Reading a minibinder's interface with the ribonuclease P protein

The binder covers a broad face of its target, the protein component of ribonuclease P from an unclassified gammaproteobacterium. Strands with exposed hydrophobic side chains run through this face, bordered by helices and loops rich in arginine and lysine.

The target sequence is: MLYKFQPYRRLKKNKDFRSVLSKSQKVSQAYLLAVYQTNDRPNARLGVAVSKRVAKLAVARNRIKRVIRESFRLSQNQLPTIDIVVIVRSEGGNADKKRLRETIDKLWKKLTVPLQLP

The starting binder, a helical protein of 91 residues, is: GGMSPEEKEMERVADANLDAAMAFLEKNGIKDSDLAKMMQDKDEEAIIKLMDSFSDYLEKNPEYGLSEKEIDNGMFFLLSYMMMVAEEAAQ

This is the structural model for those sequences.
């Protein structure tokens, strides 16, 4: 399934979007937003979206994605089995690689905490 | 390396929806403060109208490469962006 998020048509029909929004699985850390949903796979999966407002050149956007993907690989075994889309906002374009890495690492920590409280 | 075909497609759709949402908002002169106000006021009719207009925009701009199903699911990305903007405005 290419889409794990609730369809807009269903949301519109119910006019229950406040309930859906409040139940949406999301975390933020500075200029990063992660939207996620549990999956039926053995591991977490990642997609990274970087706005052209953040970086005009594709090579620059790919560098940002690469930092995030590298951090994800190092944290993947500690994450729940979720599909994650990370969205990078404007301030992310000005952060050096070290700052971006620190920011995304903090984001992963928000995803590794207490779903394990059985 | 190692992105699965599904992960590549997740990322492509997310990028396309994000790029389209940003272009749509700019074209219509809609600022982050306008989005924050809609969310803070819980203005459901304005949000629905905005989402309908964005859906129409995507249909009229097929260069983003989104199928009809992907457009429907991608509207959640604009709502998620609006939530983030509203949270930032509250800080």
């Amino acid at each position: 399934m290419l889409y794990k998020f609730q369809p807009y048509r269903r949301l519109k029909k119910n006019k229950d979007f406040r309930s859906v929004l409040s139940k949406s699985q999301k975390v933020s850390q500075a200029y990063l937003l992660a939207v996620y949903q549990t999956n039926d796979r053995p591991n977490a999966r990642l997609g990274v979206a970087v706005s052209k407002r953040v970086a005009k050149l594709a090579v620059a956007r790919n560098r940002i994605k690469r930092v995030i993907r590298e951090s994800f690989r190092l944290s993947q075994n500690q994450l729940p089995t979720i599909d994650i889309v990370v969205i990078v906002r404007s301030e992310g374009g000005n952060a050096d690689k070290k700052r971006l890495r620190e920011t995304i690492d903090k984001l992963w920590k928000k995803l590794t905490v207490p779903l394990q409280l059985p | 390396g190692g992105m699965s075909p599904e992960e590549k497609e997740m990322e492509r759709v997310a990028d396309a929806n994000l790029d389209a949402a940003m272009a749509f908002l700019e074209k219509n002169g809609i600022k982050d403060s306008d989005l924050a106000k809609m969310m803070q006021d819980k203005d459901e009719e304005a949000i629905i109208k905005l989402m309908d207009s964005f859906s129409d925009y995507l249909e009229k701009n097929p260069e983003y490469g989104l199928s009809e199903k992907e457009i429907d699911n991608g509207m959640f990305f604009l709502l998620s962006y609006m939530m983030m903007v509203a949270e930032e405005a509250a800080q």

All structures and binding effects here are computed predictions, not measurements. Each design adds mutations to the template, the best binder so far, which changes only when a design outperforms it.

Does M22L make the binder stickier to the target? No, it is predicted to be about equally sticky. Leucine rests against target Arg53 as methionine did, so these similar hydrophobic side chains appear interchangeable here.

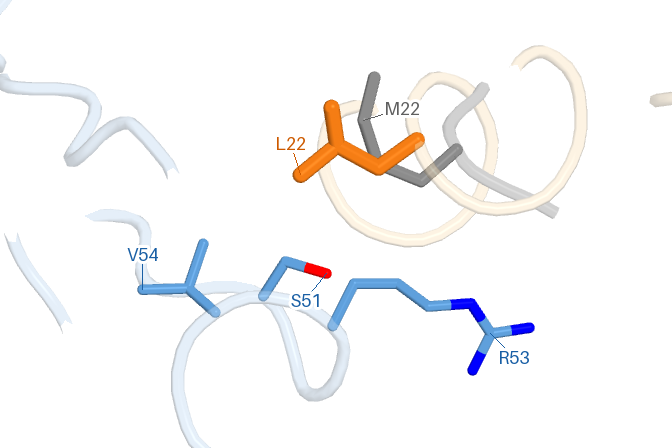
M22L near target Ser51, Arg53 and Val54, with the old side chain gray, the new one orange and target residues blue. Only one of the repeated predictions is pictured each time, with dashes for its possible hydrogen bonds; some don't hold up in repeat predictions, and the text doesn't count them.

Are A14I, D32L and F77R likely to hurt the interaction? Yes, badly, and the modelled binder finds no reliable placement. In the template, binder Ala14 grazes target Ala49 and Val85, Asp32 pairs with target Arg89, and Phe77 leans on target Val85. Added bulk, a lost salt bridge or a charge against a hydrophobic strand could each be responsible.

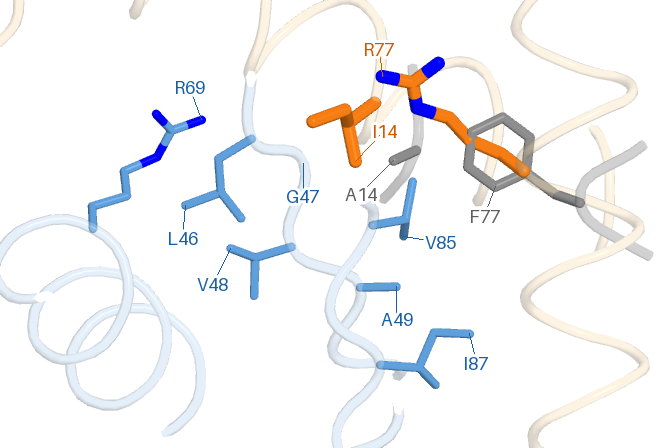
A14I and F77R near target Ala49, Val85 and Ile87.

Is there any binding benefit from M10N, E44L and M75V? None: they are a large predicted liability, leaving the binding position uncertain. Binder Met10 originally touches target Asp83, Glu44 meets target Phe17 and Arg18, and Met75 lies against target Tyr8. Shorter replacements for the methionines may leave gaps.

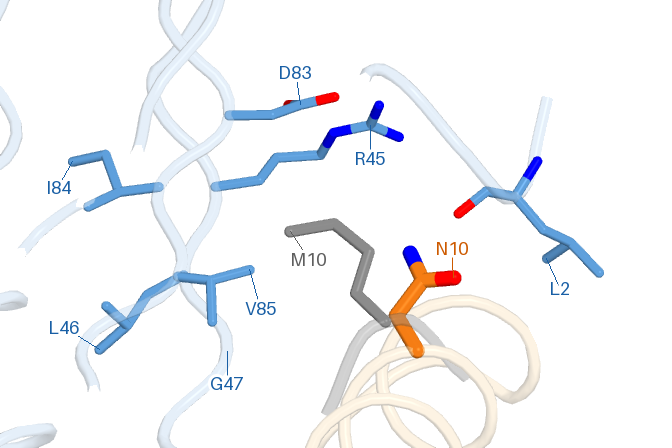
M10N, overlaid on the template's pose, near target Arg45, Leu46 and Asp83.

Do E11D, K42H and Y81R make the binder stickier? No, it is predicted to be far less sticky, with no dependable pose. The template's Glu11 forms salt bridges with target Lys65 and Arg69 and hydrogen-bonds to the target's Val48 backbone; the shorter aspartate may not reach. The binder also gives up Lys42 beside target Arg18 and Tyr81 against target Arg89, where arginine could be repelled.

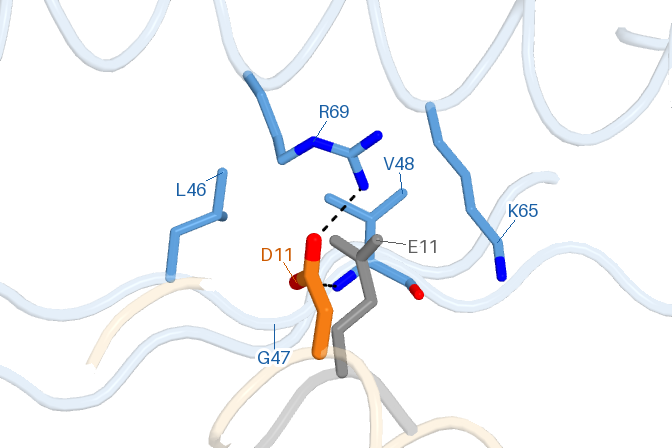
E11D near target Val48, Lys65 and Arg69.

Would A14L, D32W and E70I hurt the interaction? Yes, they likely do. Binder Leu14 reaches target Gly47, Trp32 trades the salt bridge with target Arg89 for a faint touch on Arg53, and position 70 still has no steady contact. The pose shifts and binder Glu7, Met10 and Glu11 lose packing, perhaps because leucine crowds the strand.

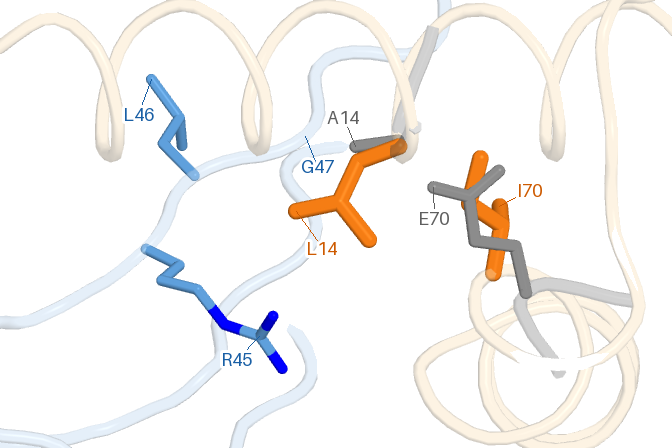
A14L and E70I near target Arg45, Leu46 and Gly47, with the old binder overlaid on the new pose.

Any benefit from E44L alone? The prediction is no benefit and no harm. Leucine keeps the contact with target Phe17 but drops the salt bridge to target Arg18. That bridge seems dispensable, and E44L by itself does not explain the earlier loss alongside M10N and M75V.

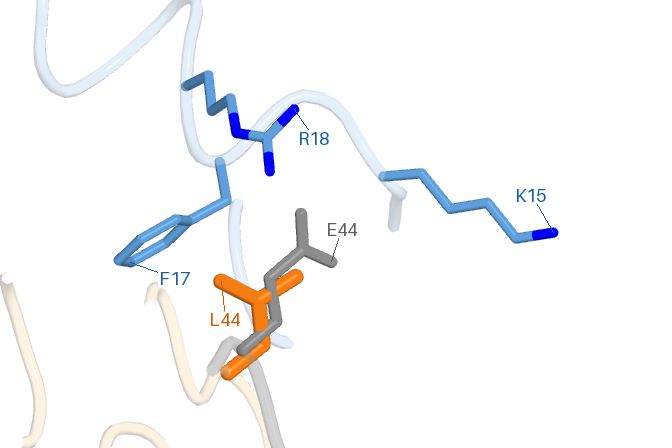
E44L near target Lys15, Phe17 and Arg18.

Does D19R make the binder stickier? No, predicted binding stays about level. Aspartate only brushes target Ser51 and Lys52, and arginine finds no lasting partner. As the pose shifts, binder Phe76 gains packing while Glu7, Glu11 and Met83 lose some, which may balance out.

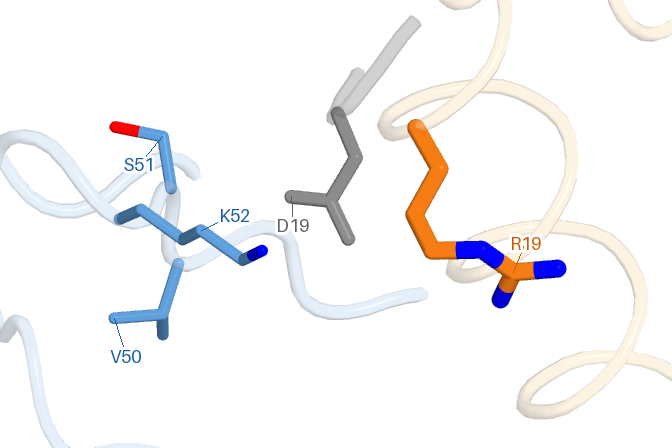
D19R near target Val50, Ser51 and Lys52.

Are M22K, D72Y and M84D likely to hurt? Yes, severely, and the complex cannot be modelled with confidence. Binder Lys22 would bring a like charge to target Arg53, Tyr72 cannot keep aspartate's salt bridge with target Arg9, and Asp84 replaces a methionine lying on target Leu33 and Arg89. Any of these could contribute.

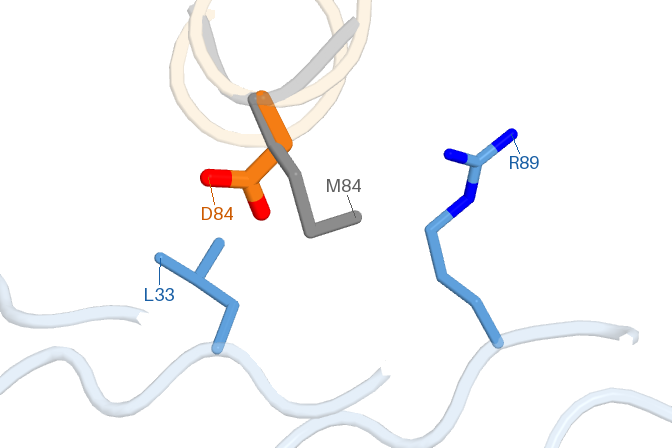
M84D, overlaid on the template's pose, near target Leu33 and Arg89.

Is anything gained from E11F, D15S and E68H? No, they are a heavy predicted liability, and no trustworthy pose emerges. They remove the acids that pair binder position 11 with target Lys65 and Arg69, position 15 with Lys65, and position 68 with Arg9. Losing so much complementary charge is a plausible cause.

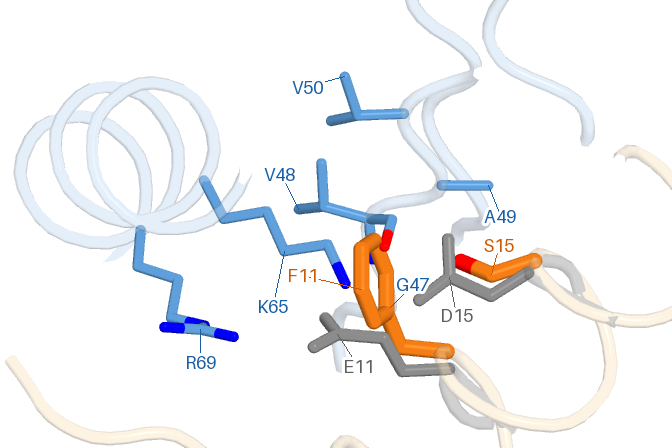
E11F and D15S, overlaid on the template's pose, near target Val48, Val50, Lys65 and Arg69.

Do E7D, K42R and I48T make the binder stickier? No, it is modelled as about equally sticky. Binder Asp7 still touches target Arg45 but loses the hydrogen bond to the Leu46 backbone. Binder Arg42 stays against target Arg18 despite their like charges, and Thr48, like isoleucine, only skims target Tyr8 and Lys12. Binder Glu68 also loses its bridge to target Arg9, apparently at little cost.

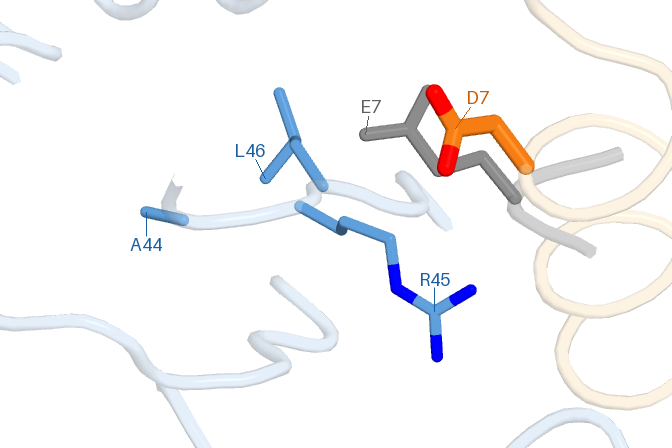
E7D near target Ala44, Arg45 and Leu46.

Could E11I, E44Q and D52E hurt the interaction? Yes, they are expected to weaken it. Binder Ile11 merely leans on target Arg69, without glutamate's salt bridges or backbone hydrogen bond, and Gln44 hardly reaches target Arg18. Binder Glu52 contacts target Phe17, abandoning aspartate's bonds to Tyr8 and Lys12, and the pose shifts. Since leucine is tolerated at 44, suspicion falls more on 11 and 52.

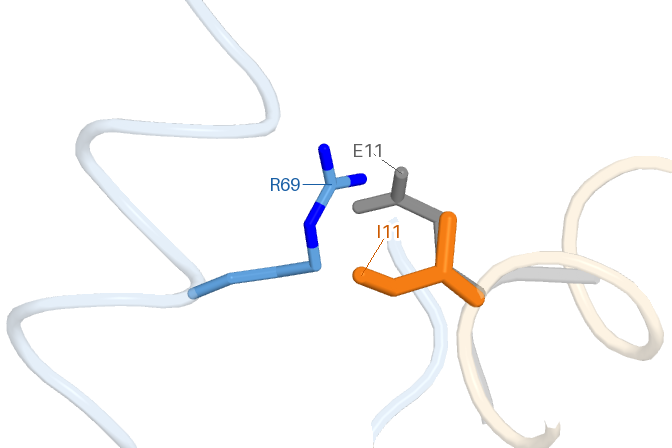
E11I near target Arg69, with the old binder overlaid on the new pose.

Any binding benefit from P5E, S80D and M84E? None: predicted binding falls sharply and the binder's placement becomes unclear. Binder Pro5 has no steady contact, but Ser80 sits near target Leu33 and Val35, and Met84 covers Leu33. Acids probably suit this hydrophobic patch poorly, even on a positively charged target.

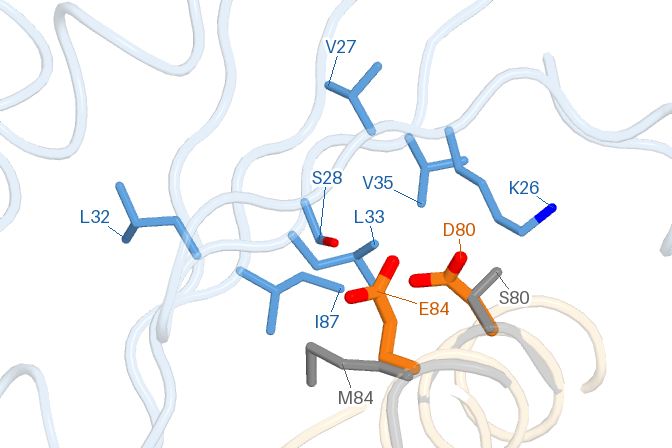
M84E and S80D, overlaid on the template's pose, near target Lys26, Leu33 and Val35.

Do M22Y, F76K and V85L make the binder stickier? Yes, it is predicted to be stickier, and this design becomes the template. Binder Tyr22 spans target Ser51 as well as Arg53, perhaps thanks to its broad ring. Binder Lys76 meets target Val20, where phenylalanine touched Phe5, Ser24 and Val35, and Leu85, like valine, only grazes target Arg89. No single mutation can be credited.

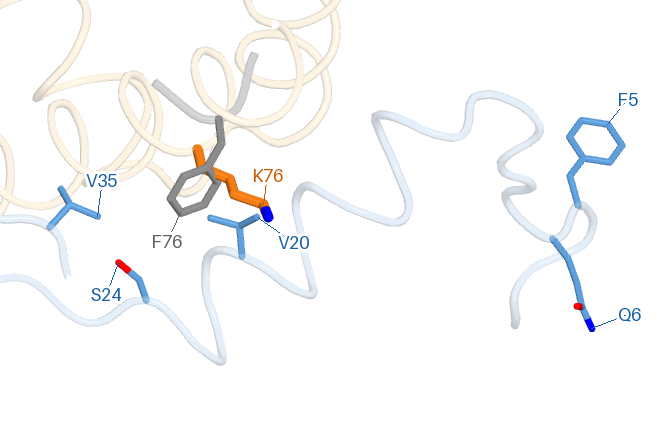
F76K near target Phe5, Val20, Ser24 and Val35.

Is L85Y likely to hurt? Yes, the predicted interaction weakens. Tyrosine skims target Arg89 just as leucine does, and binder Phe77 even gains packing on target Val35 and Val85. The contacts do not explain this loss.

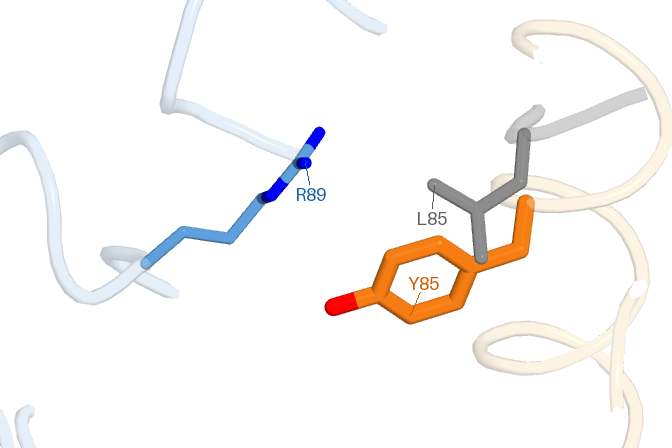
L85Y near target Arg89.

Is there a benefit from D19N, Y22E and K76L? Neither benefit nor harm is predicted. Binder Asn19 stays peripheral near target Lys52, Glu22 keeps tyrosine's packing partners and hydrogen-bonds to target Ser51, and Leu76 contacts target Pro7 instead of Val20. Neither tyrosine at 22 nor lysine at 76 appears indispensable.

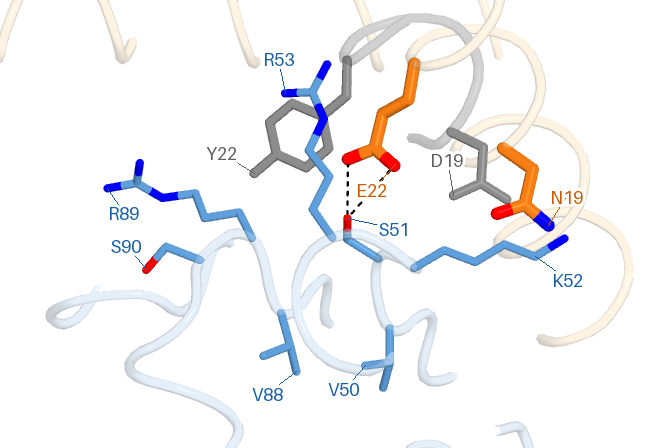
Y22E and D19N near target Ser51, Lys52 and Arg53.

Does E44K make the binder stickier? Yes, the prediction is stickier, and this design is the new template. Lysine gives up the salt bridge with target Arg18, keeps the contact with Phe17, and hydrogen-bonds to the backbone of target Leu11 and Asn14. Leucine also removed the acid without a gain, so the benefit probably comes from lysine's amino group reaching backbone carbonyls.

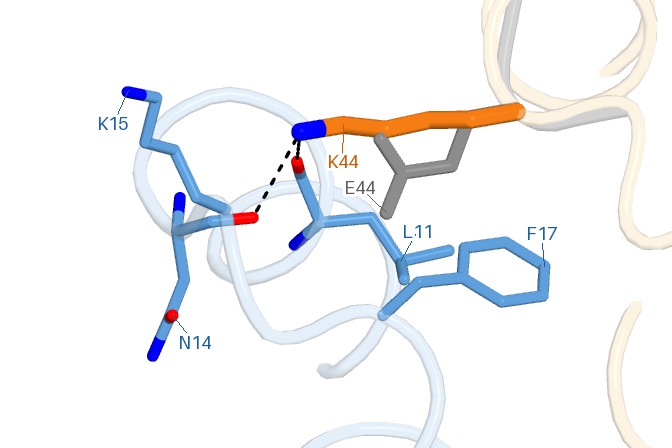
E44K near target Leu11, Asn14 and Phe17, with the old binder overlaid on the new pose.

Would D19N, K44E and E45K hurt the interaction? Yes, they likely do. Binder Glu44 still touches target Phe17 but loses lysine's backbone hydrogen bonds, while position 45 still has no steady partner. Binder Asn19 gains packing on target Ser51 and a hydrogen bond to the Lys52 backbone. Undoing the helpful E44K is the likeliest cause.

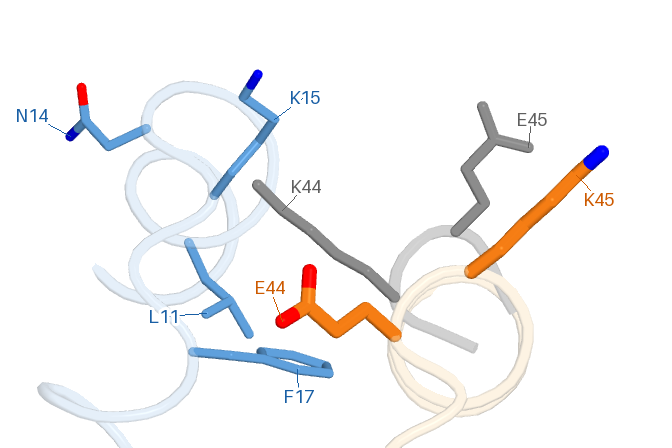
K44E and E45K near target Leu11, Asn14 and Phe17.

Any benefit from E6D, M84Q and L85Y? None: together they are a predicted liability. Binder Asp6 forms salt bridges with target Arg41 and Arg45, which glutamate only brushes in this template, and Tyr85 now rests on target Arg89. Binder Gln84, however, keeps target Leu33 while losing Ser28 and Arg89. L85Y was unfavorable alone, so M84Q need not be the cause.

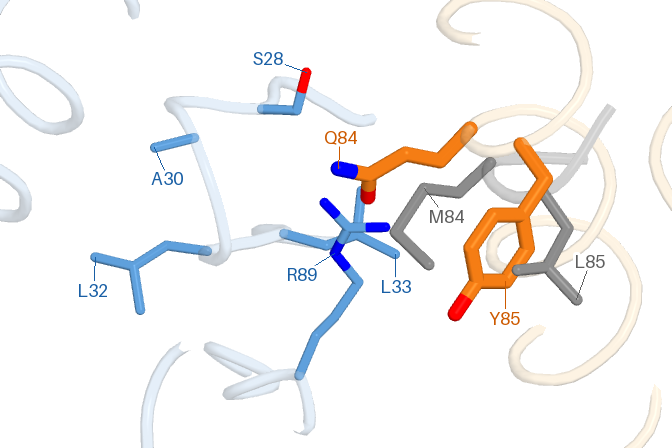
M84Q and L85Y near target Ser28, Leu33 and Arg89.

The best design carries M22Y, E44K, F76K and V85L. It is predicted to bind far better than the start, with a confidently modelled interface.

Its sequence is: GGMSPEEKEMERVADANLDAAYAFLEKNGIKDSDLAKMMQDKDKEAIIKLMDSFSDYLEKNPEYGLSEKEIDNGMKFLLSYMMMLAEEAAQ

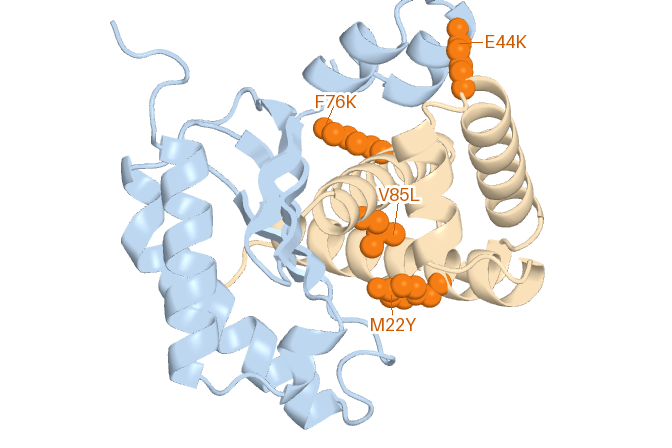
The final complex, with the target pale blue, the binder pale orange and side chains that differ from the start as orange spheres.

The predictions favor acids placed against particular basic residues: binder Glu11 and Asp15 at target Lys65 and Arg69, and Asp52 and Asp72 at target Lys12 and Arg9. They also favor hydrophobic cover, with binder Leu18 and Phe77 on target Ile87, Met75 on Tyr8 and Met84 on Leu33, and a small residue at binder position 14. This evidence comes from modelled contacts and combined mutations, so individual contributions remain uncertain.

The clearest single preference is lysine at binder position 44, reaching the target's Leu11 and Asn14 backbone. Binder positions 19, 22 and 76 allow more variety. The predictions argue against replacing binder Glu11, putting acids at 80 or 84 beside the hydrophobic strands, and using tyrosine at 85. On this positively charged target, each side chain's immediate surroundings seem to be a better guide than overall charge.